Interviewer: The target is Immunity protein 50 from Cystobacter fuscus: MDWVDLLDKTVFLRKLYPVAPSLRKVRLLEVGLLADDGDTVSIRFDLNDFPVAPPPKWIKACANTAQVRLLCIGVLGLELRGWTSNIIADIDIARSEEKGLIVTASAEGVRFRGVFEFIWVDAVSGYTQNLKEGQAHGSA

The starting binder is this nanobody, numbered sequentially: DVQLQESGGGLVQAGGSLRLSCAASGSNTDFYLWGWWRQAPGKEREFVARIYPNGNTKLADSVKGRFTISIDSAENTLALQMNRLKPEDTAVYYCFARNSDAYWGQGTQVTVSS

Structure prediction before any mutation:
């Protein structure tokens, strides 16, 4: 079972990625605590894989990176240790033994763990970032 | 745009029951959160109950066993059944819903007399 099978609102994501994209070493951009609507956490990250057949709007915008925003709804437990810039994390999404879904993000100096009732794919968007070949861009 | 309209508030004696309703209307009522919050005079707003799209519910500890939250999908209406009411339940009750935006109702007064 792919991690996408555990989520809701996945129609667009599945159209872009018939096989679930890897969540290994993805750039974690945001963990948002949404206090005004109760107990929701947003998680936003870049994927390393770009779709083979991207939407026409992404092609027109010269997008080279796909970004996912998840809404993790119904917080049952939440831990975050550390935070820094440029977080490259392994993300895991699995069923909890008791109830709900466990989301972890693990990177050097950053560890996130949340337990939620369910997870919605809130957005999948395409954008352009400066991807230098071989990542030889040191300093500009 | 979405509109939320609460109804069913009023005055009730302790031990009694009330049923609140929240009717949703507008262009996008596919909410991932739909629930109730309340605010007593001089206190901060507090969570009461919510229901998720999968049908699971969450209730505040102070109302567990006494309150029940449900959706009538045919009428697109959220309900809060409040049993064994206590004076401490006196508050303005707000319907809250979220899709891409957050929506609040204007509130309905519940007063529980001893």
């Amino acid at each position: 079972m792919d991690w996408v099978d555990l989520l809701d609102k996945t129609v667009f994501l599945r159209k872009l990625y018939p096989v679930a994209p890897s969540l290994r070493k993805v750039r974690l951009l945001e963990v948002g605590l949404l206090a005004d609507d109760g107990d929701t956490v947003s998680i936003r990250f870049d994927l390393n894989d770009f779709p083979v057949a991207p939407p026409p709007k992404w092609i027109k915008a010269c997008a080279n990176t796909a970004q996912v925003r998840l809404l993790c709804i119904g917080v049952l437990g939440l831990e975050l240790r550390g935070w820094t810039s440029n977080i490259i994390a392994d993300i895991d999404i699995a069923r909890s033994e008791e109830k709900g879904l466990i989301v972890t993000a693990s990177a050097e100096g950053v560890r996130f763990r949340g337990v939620f009732e369910f997870i919605w794919v809130d957005a999948v968007s395409g954008y352009t970032q400066n991807l230098k070949e071989g990542q030889a861009h040191g300093s500009a | 745009d979405v509109q939320l309209q609460e109804s069913g508030g009023g005055l009730v004696q302790a031990g009694g029951s009330l049923r609140l309703s929240c009717a949703a209307s507008g262009s996008n009522t596919d909410f991932y959160l739909w629930g109730w919050w309340r605010q007593a005079p001089g206190k901060e707003r507090e969570f009461v109950a919510r229901i998720y799209p999968n049908g699971n519910t969450k209730l505040a500890d102070s109302v567990k066993g006494r309150f029940t939250i449900s959706i009538d999908s045919a009428e697109n209406t959220l309900a809060l059944q409040m049993n064994r009411l206590k004076p401490e339940d006196t508050a303005v009750y707000y319907c809250f819903a979220r899709n891409s935006d957050a929506y609040w109702g204007q509130g309905t007064q519940v007063t529980v007399s001893s």

Designer: All structures and outcomes here come from computational prediction, not from measurement.

Interviewer: What happens with N56P/F96L, in the binder's CDR2 and CDR3 loops?

Designer: The design is predicted to bind worse than the start, which remains our reference. Originally, N56 hydrogen-bonds to target E117 and F96 rests against target D37. Proline cannot donate that bond and leucine offers less surface, but the new pose is uncertain, and neither substitution can be blamed individually.

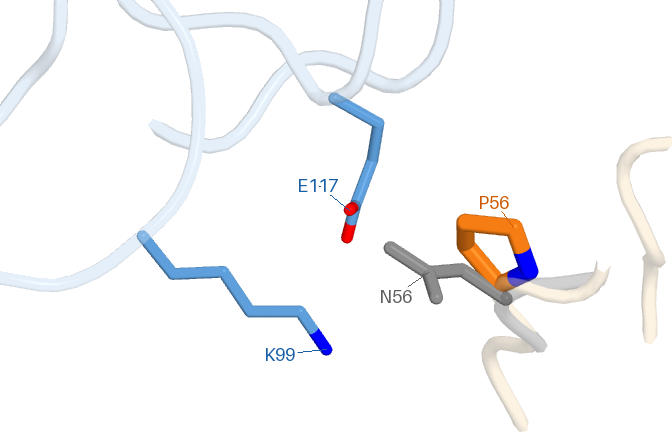
N56P, laid onto the earlier pose near target K99 and E117, with the old side chain gray, the new one orange and target residues blue. Each close-up shows one of several predicted models, with close polar atoms joined by dashes; the description keeps to bonds found in a majority of the models.

Interviewer: How about Y52M, in CDR2?

Designer: The modelled interaction gets weaker. The tyrosine lies against target I73, G74, E117 and F118. Flexible methionine may fit that patch less well, though the variant cannot be placed reliably enough to tell.

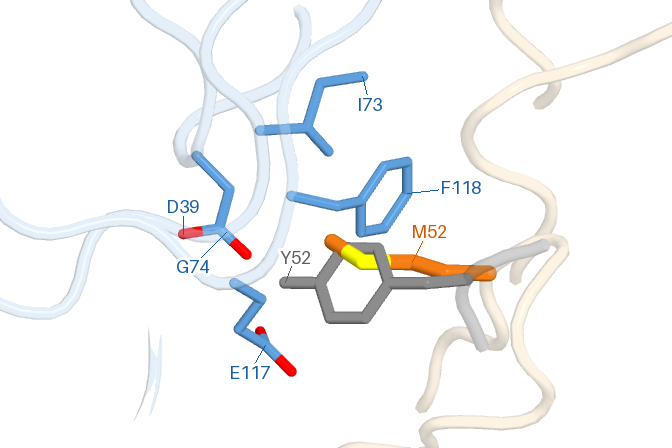
Y52M beside target I73, G74, E117 and F118.

Interviewer: And F31Y/P53R, across CDR1 and CDR2?

Designer: It ranks about the same, so the reference stays. F31 only grazes target W120, while P53 sits against target F118 and W120. Where the replacements settle is unclear, so the contacts don't explain why the pair is tolerated.

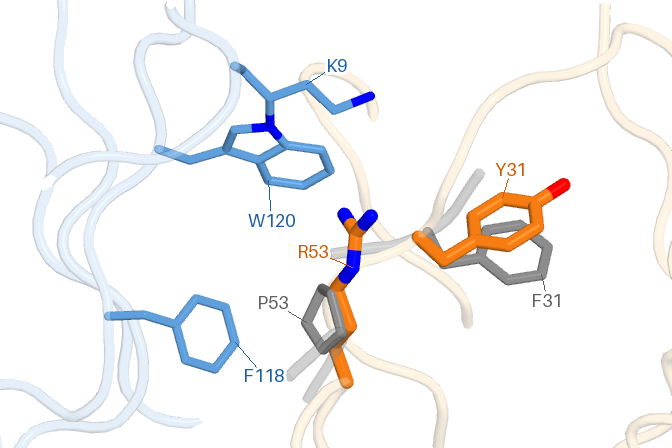
F31Y/P53R with target K9, F118 and W120.

Interviewer: What does D30E do in CDR1?

Designer: Predicted affinity is essentially unchanged, and aspartate is retained. Both acids form a salt bridge with target K9, suggesting that the flexible lysine accommodates either length.

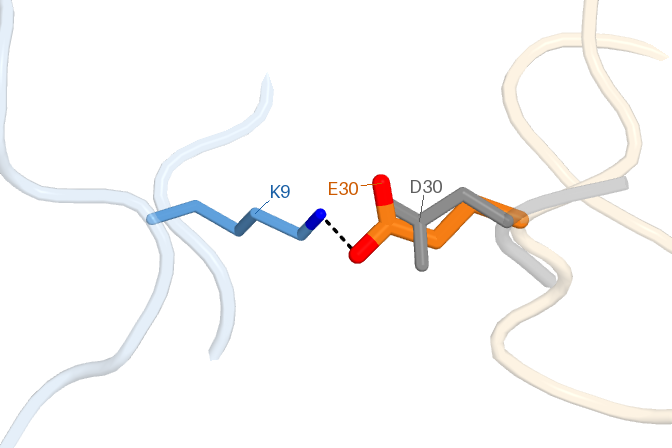
D30E next to target K9.

Interviewer: What about R50L, in CDR2?

Designer: That is predicted to diminish binding. R50 makes a salt bridge with target D39 and a hydrogen bond to the backbone of target D37. A leucine side chain can make neither, which probably accounts for the drop, although its pose is unresolved.

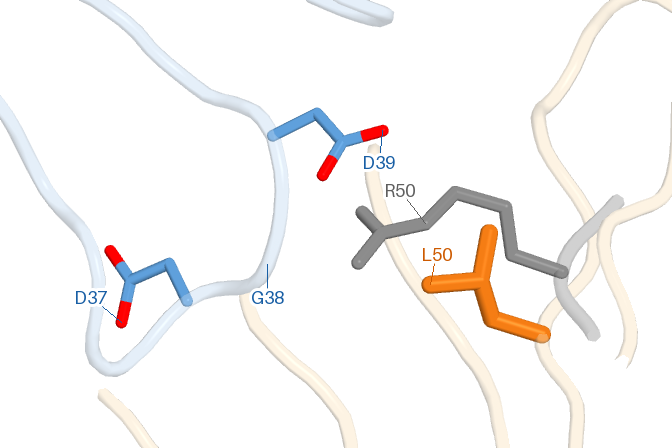
R50L alongside target D37, G38 and D39.

Interviewer: How does Y32P, in CDR1, fare?

Designer: It ranks far higher and becomes the reference. Tyrosine touches target L71, I73 and W120, whereas proline nestles against I73, F118 and W120. Its compact ring may suit this hydrophobic patch while stiffening the loop. Elsewhere, binder D30 gains contact with target W120, framework W37 with target D37, and binder F96 with target D36. Some contacts go, including binder N56's hydrogen bond to target E117 and binder K58's salt bridge to target D39, so the benefit may reflect a broader resettling.

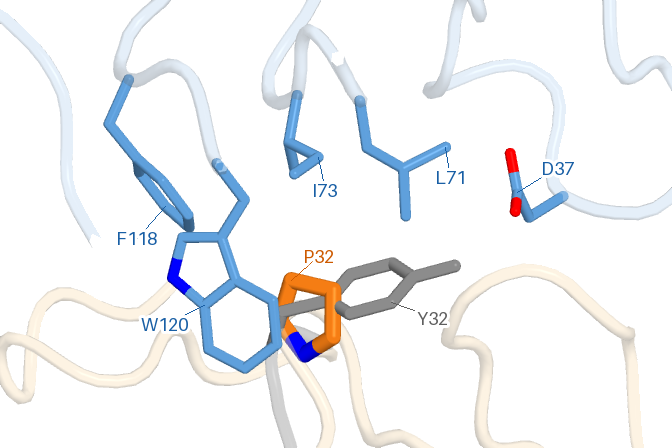
Y32P among target L71, I73, F118 and W120.

Interviewer: With that proline in place, what does Y52L do?

Designer: Predicted affinity rises, and leucine is carried forward. In the reference, Y52 hydrogen-bonds to target D39 and touches I73 and F118. Leucine gives up that bond and lies against target I73 and E117, while binder R50 gains a salt bridge to E117. A compact, branched side chain may leave room for that pairing. Methionine ranks lower, albeit in the starting background, so hydrophobicity alone may not suffice.

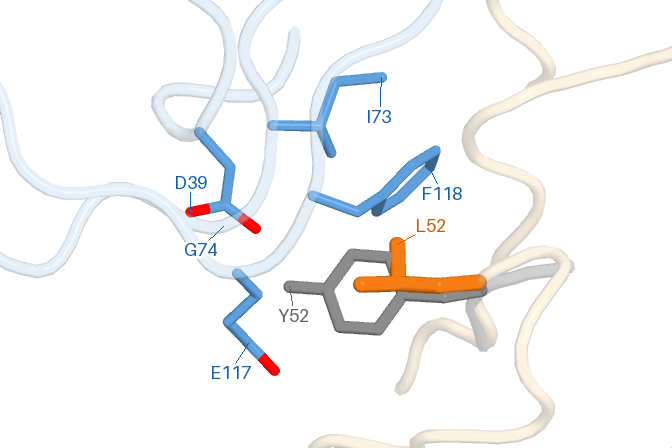
Y52L with target D39, I73, E117 and F118.

Interviewer: What comes of F96E, in CDR3?

Designer: The modelled interaction gets much weaker. Phenylalanine lies against target D36 and D37, while glutamate brings a negative charge close to D37, where repulsion is likely. Binder R98 also loses its salt bridge to target D36. New contacts from binder N99 to target D122 and binder S100 to target R69 apparently cannot compensate.

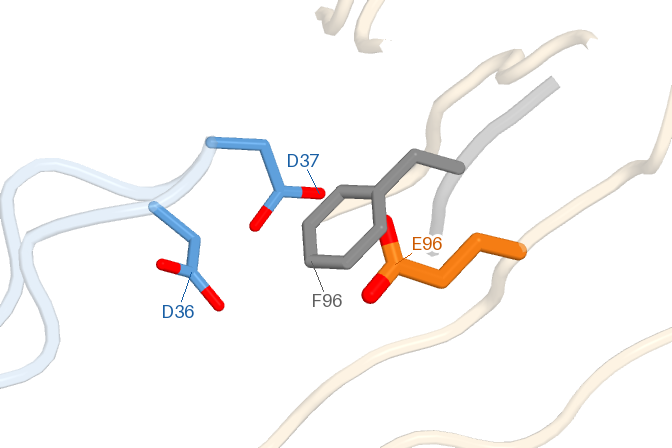
F96E near target D36 and D37.

Interviewer: And P53I/N56S, both in CDR2?

Designer: This design is predicted to bind better, and both substitutions join the reference. P53 touches target F118 and W120, whereas isoleucine here touches only F118. Serine keeps the hydrogen bond to target E117 that N56 has by now regained, and binder N54 gains contact with target F118. The loop may sit more snugly, but neither substitution can take the credit alone.

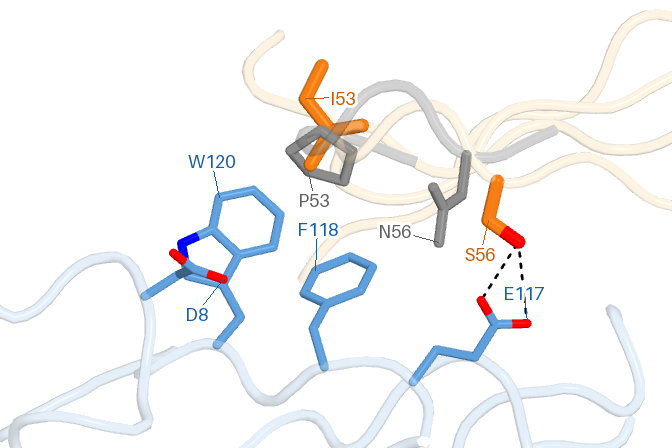
P53I/N56S beside target E117, F118 and W120.

Interviewer: What is the effect of R98G, in CDR3?

Designer: Predicted affinity falls sharply. Arginine forms salt bridges with target D36 and D37 and leans on L34 and T40, while glycine makes no lasting contact. Other contacts disappear too, including binder R50's bridge to target E117. The arginine seems to anchor this region through both charge and reach.

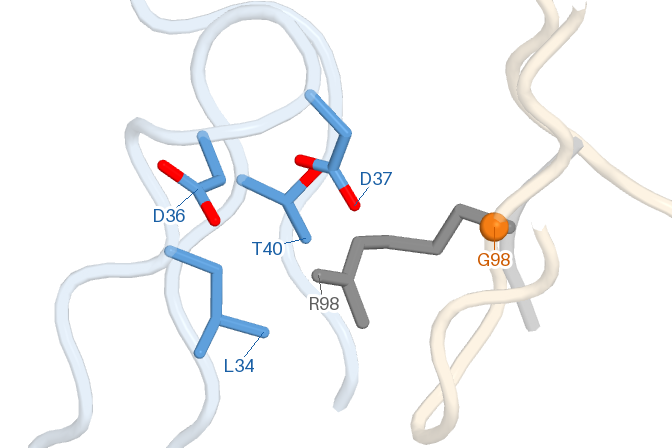
R98G with target L34, D36, D37 and T40.

Interviewer: Back in CDR1, what about P32K?

Designer: It ranks far lower. Proline fits against target I73, F118 and W120, and the lysine variant has no dependable placement. Putting a long, charged chain on that hydrophobic patch while freeing the backbone is a plausible cause.

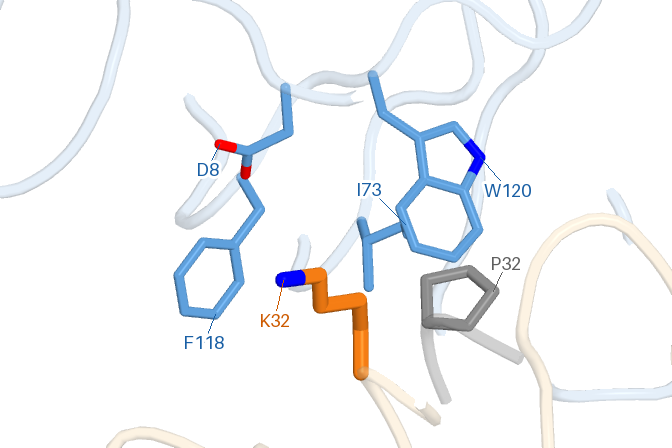
P32K near target I73, F118 and W120.

Interviewer: How does S56F, in CDR2, compare?

Designer: The modelled interaction holds about steady, and serine stays. Phenylalanine trades the hydrogen bond to target E117 for packing against the same residue, while binder P32, L33 and L52 each lose a contact. That hydrogen bond therefore looks replaceable.

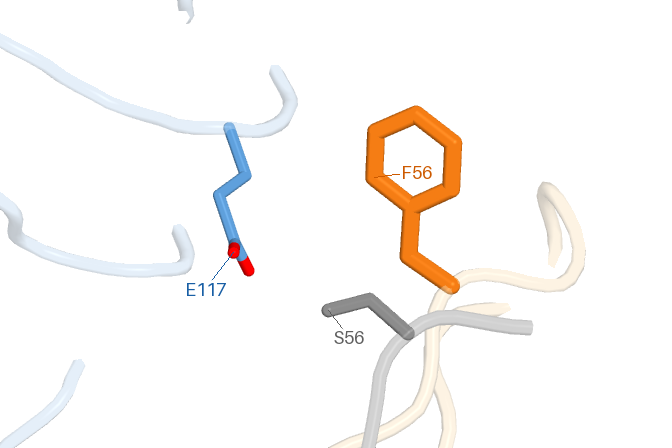
S56F next to target E117.

Interviewer: What does R98D do in CDR3?

Designer: It is predicted to bind far worse. Aspartate cannot reproduce arginine's salt bridges to target D36 and D37, and would probably repel both. The pose is uncertain, but together with the glycine result this points to a preference for a long, positive side chain.

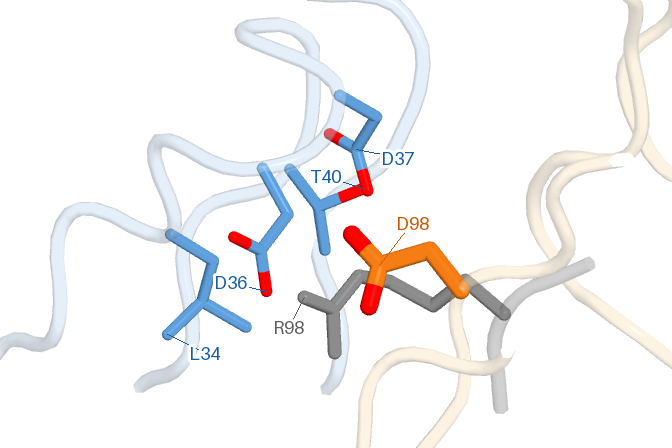
R98D, laid onto the earlier pose, with target L34, D36, D37 and T40.

Interviewer: And I53L, in CDR2?

Designer: The ranking hardly moves, so the reference keeps isoleucine. Contact shifts from target F118 with isoleucine to target W120 with leucine. Either aromatic neighbor seems an adequate partner for an aliphatic side chain.

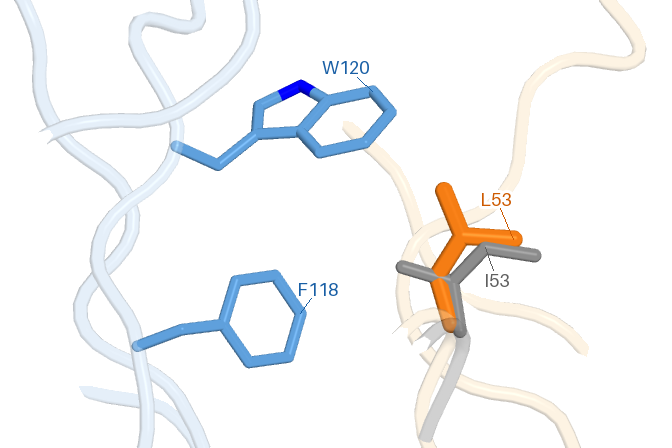
I53L beside target F118 and W120.

Interviewer: What about L52E, in the same loop?

Designer: The modelled interaction gets far weaker, so leucine stays. In the reference, L52 lies against target I73, E117 and F118. Glutamate would put a charge on a partly hydrophobic surface and could repel E117, though that remains an inference because the variant's pose is unreliable.

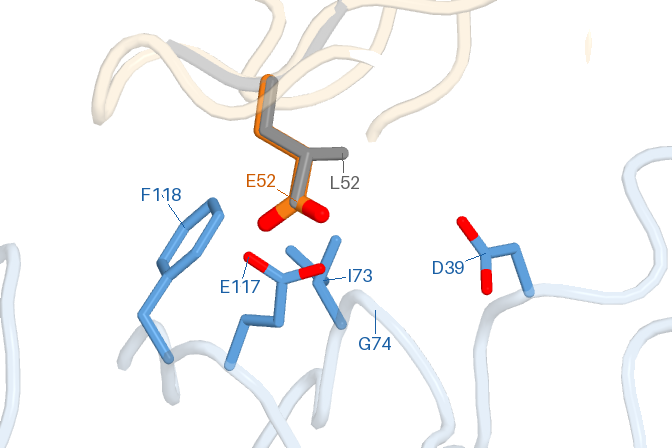
L52E, laid onto the earlier pose, with target D39, I73, E117 and F118.

Interviewer: What happens with S100I, in CDR3?

Designer: It is predicted to boost binding and becomes the reference. Serine hydrogen-bonds to target D122, whereas isoleucine rests against both R69 and D122. Charged residues have carbon-rich stretches too, and covering them may be worth more than the hydrogen bond. Binder N54 also gains a hydrogen bond to target E117, while binder L33 loses touch with target I73.

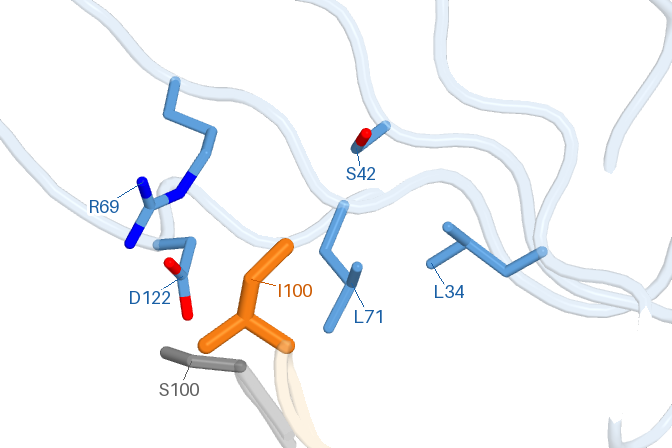
S100I near target L34, R69, L71 and D122.

Interviewer: How does I100K fare at that same position?

Designer: Predicted affinity falls, so isoleucine stays. Its packing against target R69 and D122 gives way to lysine's glancing contacts with those residues, L34 and L71. Binder I53 also loses the contact it has in the reference with target W120. Lysine could in principle pair with D122, but nearby R69 may discourage another positive charge.

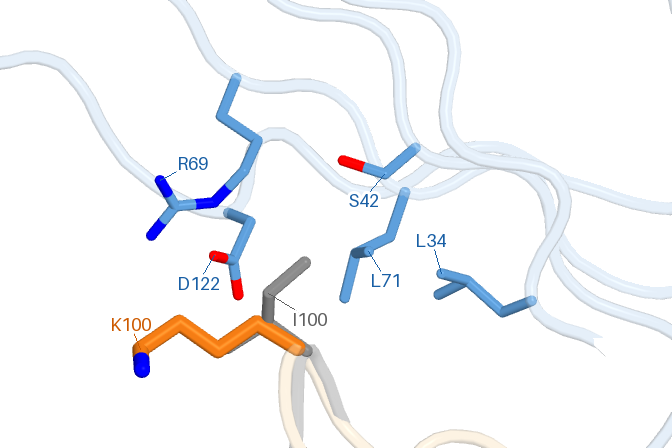
I100K among target L34, R69, L71 and D122.

Interviewer: Which design ranks highest overall?

Designer: The one carrying Y32P/Y52L/P53I/N56S/S100I, which has a confidently modelled interface and is predicted to bind far better than the start: DVQLQESGGGLVQAGGSLRLSCAASGSNTDFPLWGWWRQAPGKEREFVARILINGSTKLADSVKGRFTISIDSAENTLALQMNRLKPEDTAVYYCFARNIDAYWGQGTQVTVSS

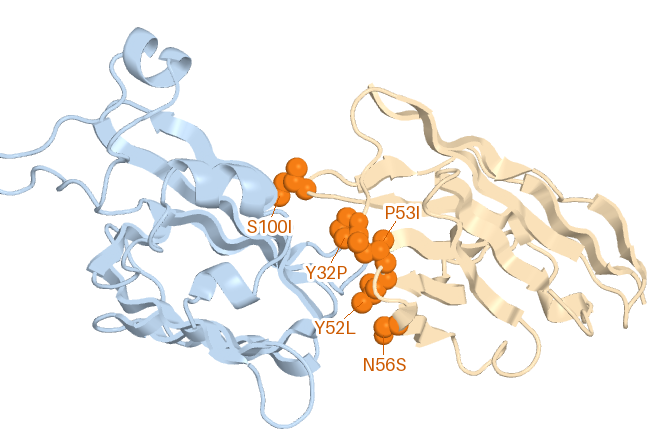
The whole final complex, with the target pale blue, the binder pale orange and side chains that differ from the start as orange spheres.

Interviewer: What does this target want from a binder?

Designer: The predictions favor compact hydrophobic side chains against target I73, F118 and W120: proline at binder position 32, leucine at 52, and isoleucine or leucine at 53. At the target's acidic loop, they favor binder R98 pairing with D36 and D37, binder F96 lying against those same residues, and binder R50 bridging target D39 and E117. Isoleucine at binder position 100 suits the surface formed by target R69 and D122. There is more latitude at binder position 30, which accepts either acid, and at 56, which accepts serine or phenylalanine.

The predictions argue against acids at binder positions 52, 96 and 98, lysine at 32 or 100, and giving up either of the arginines at 50 and 98.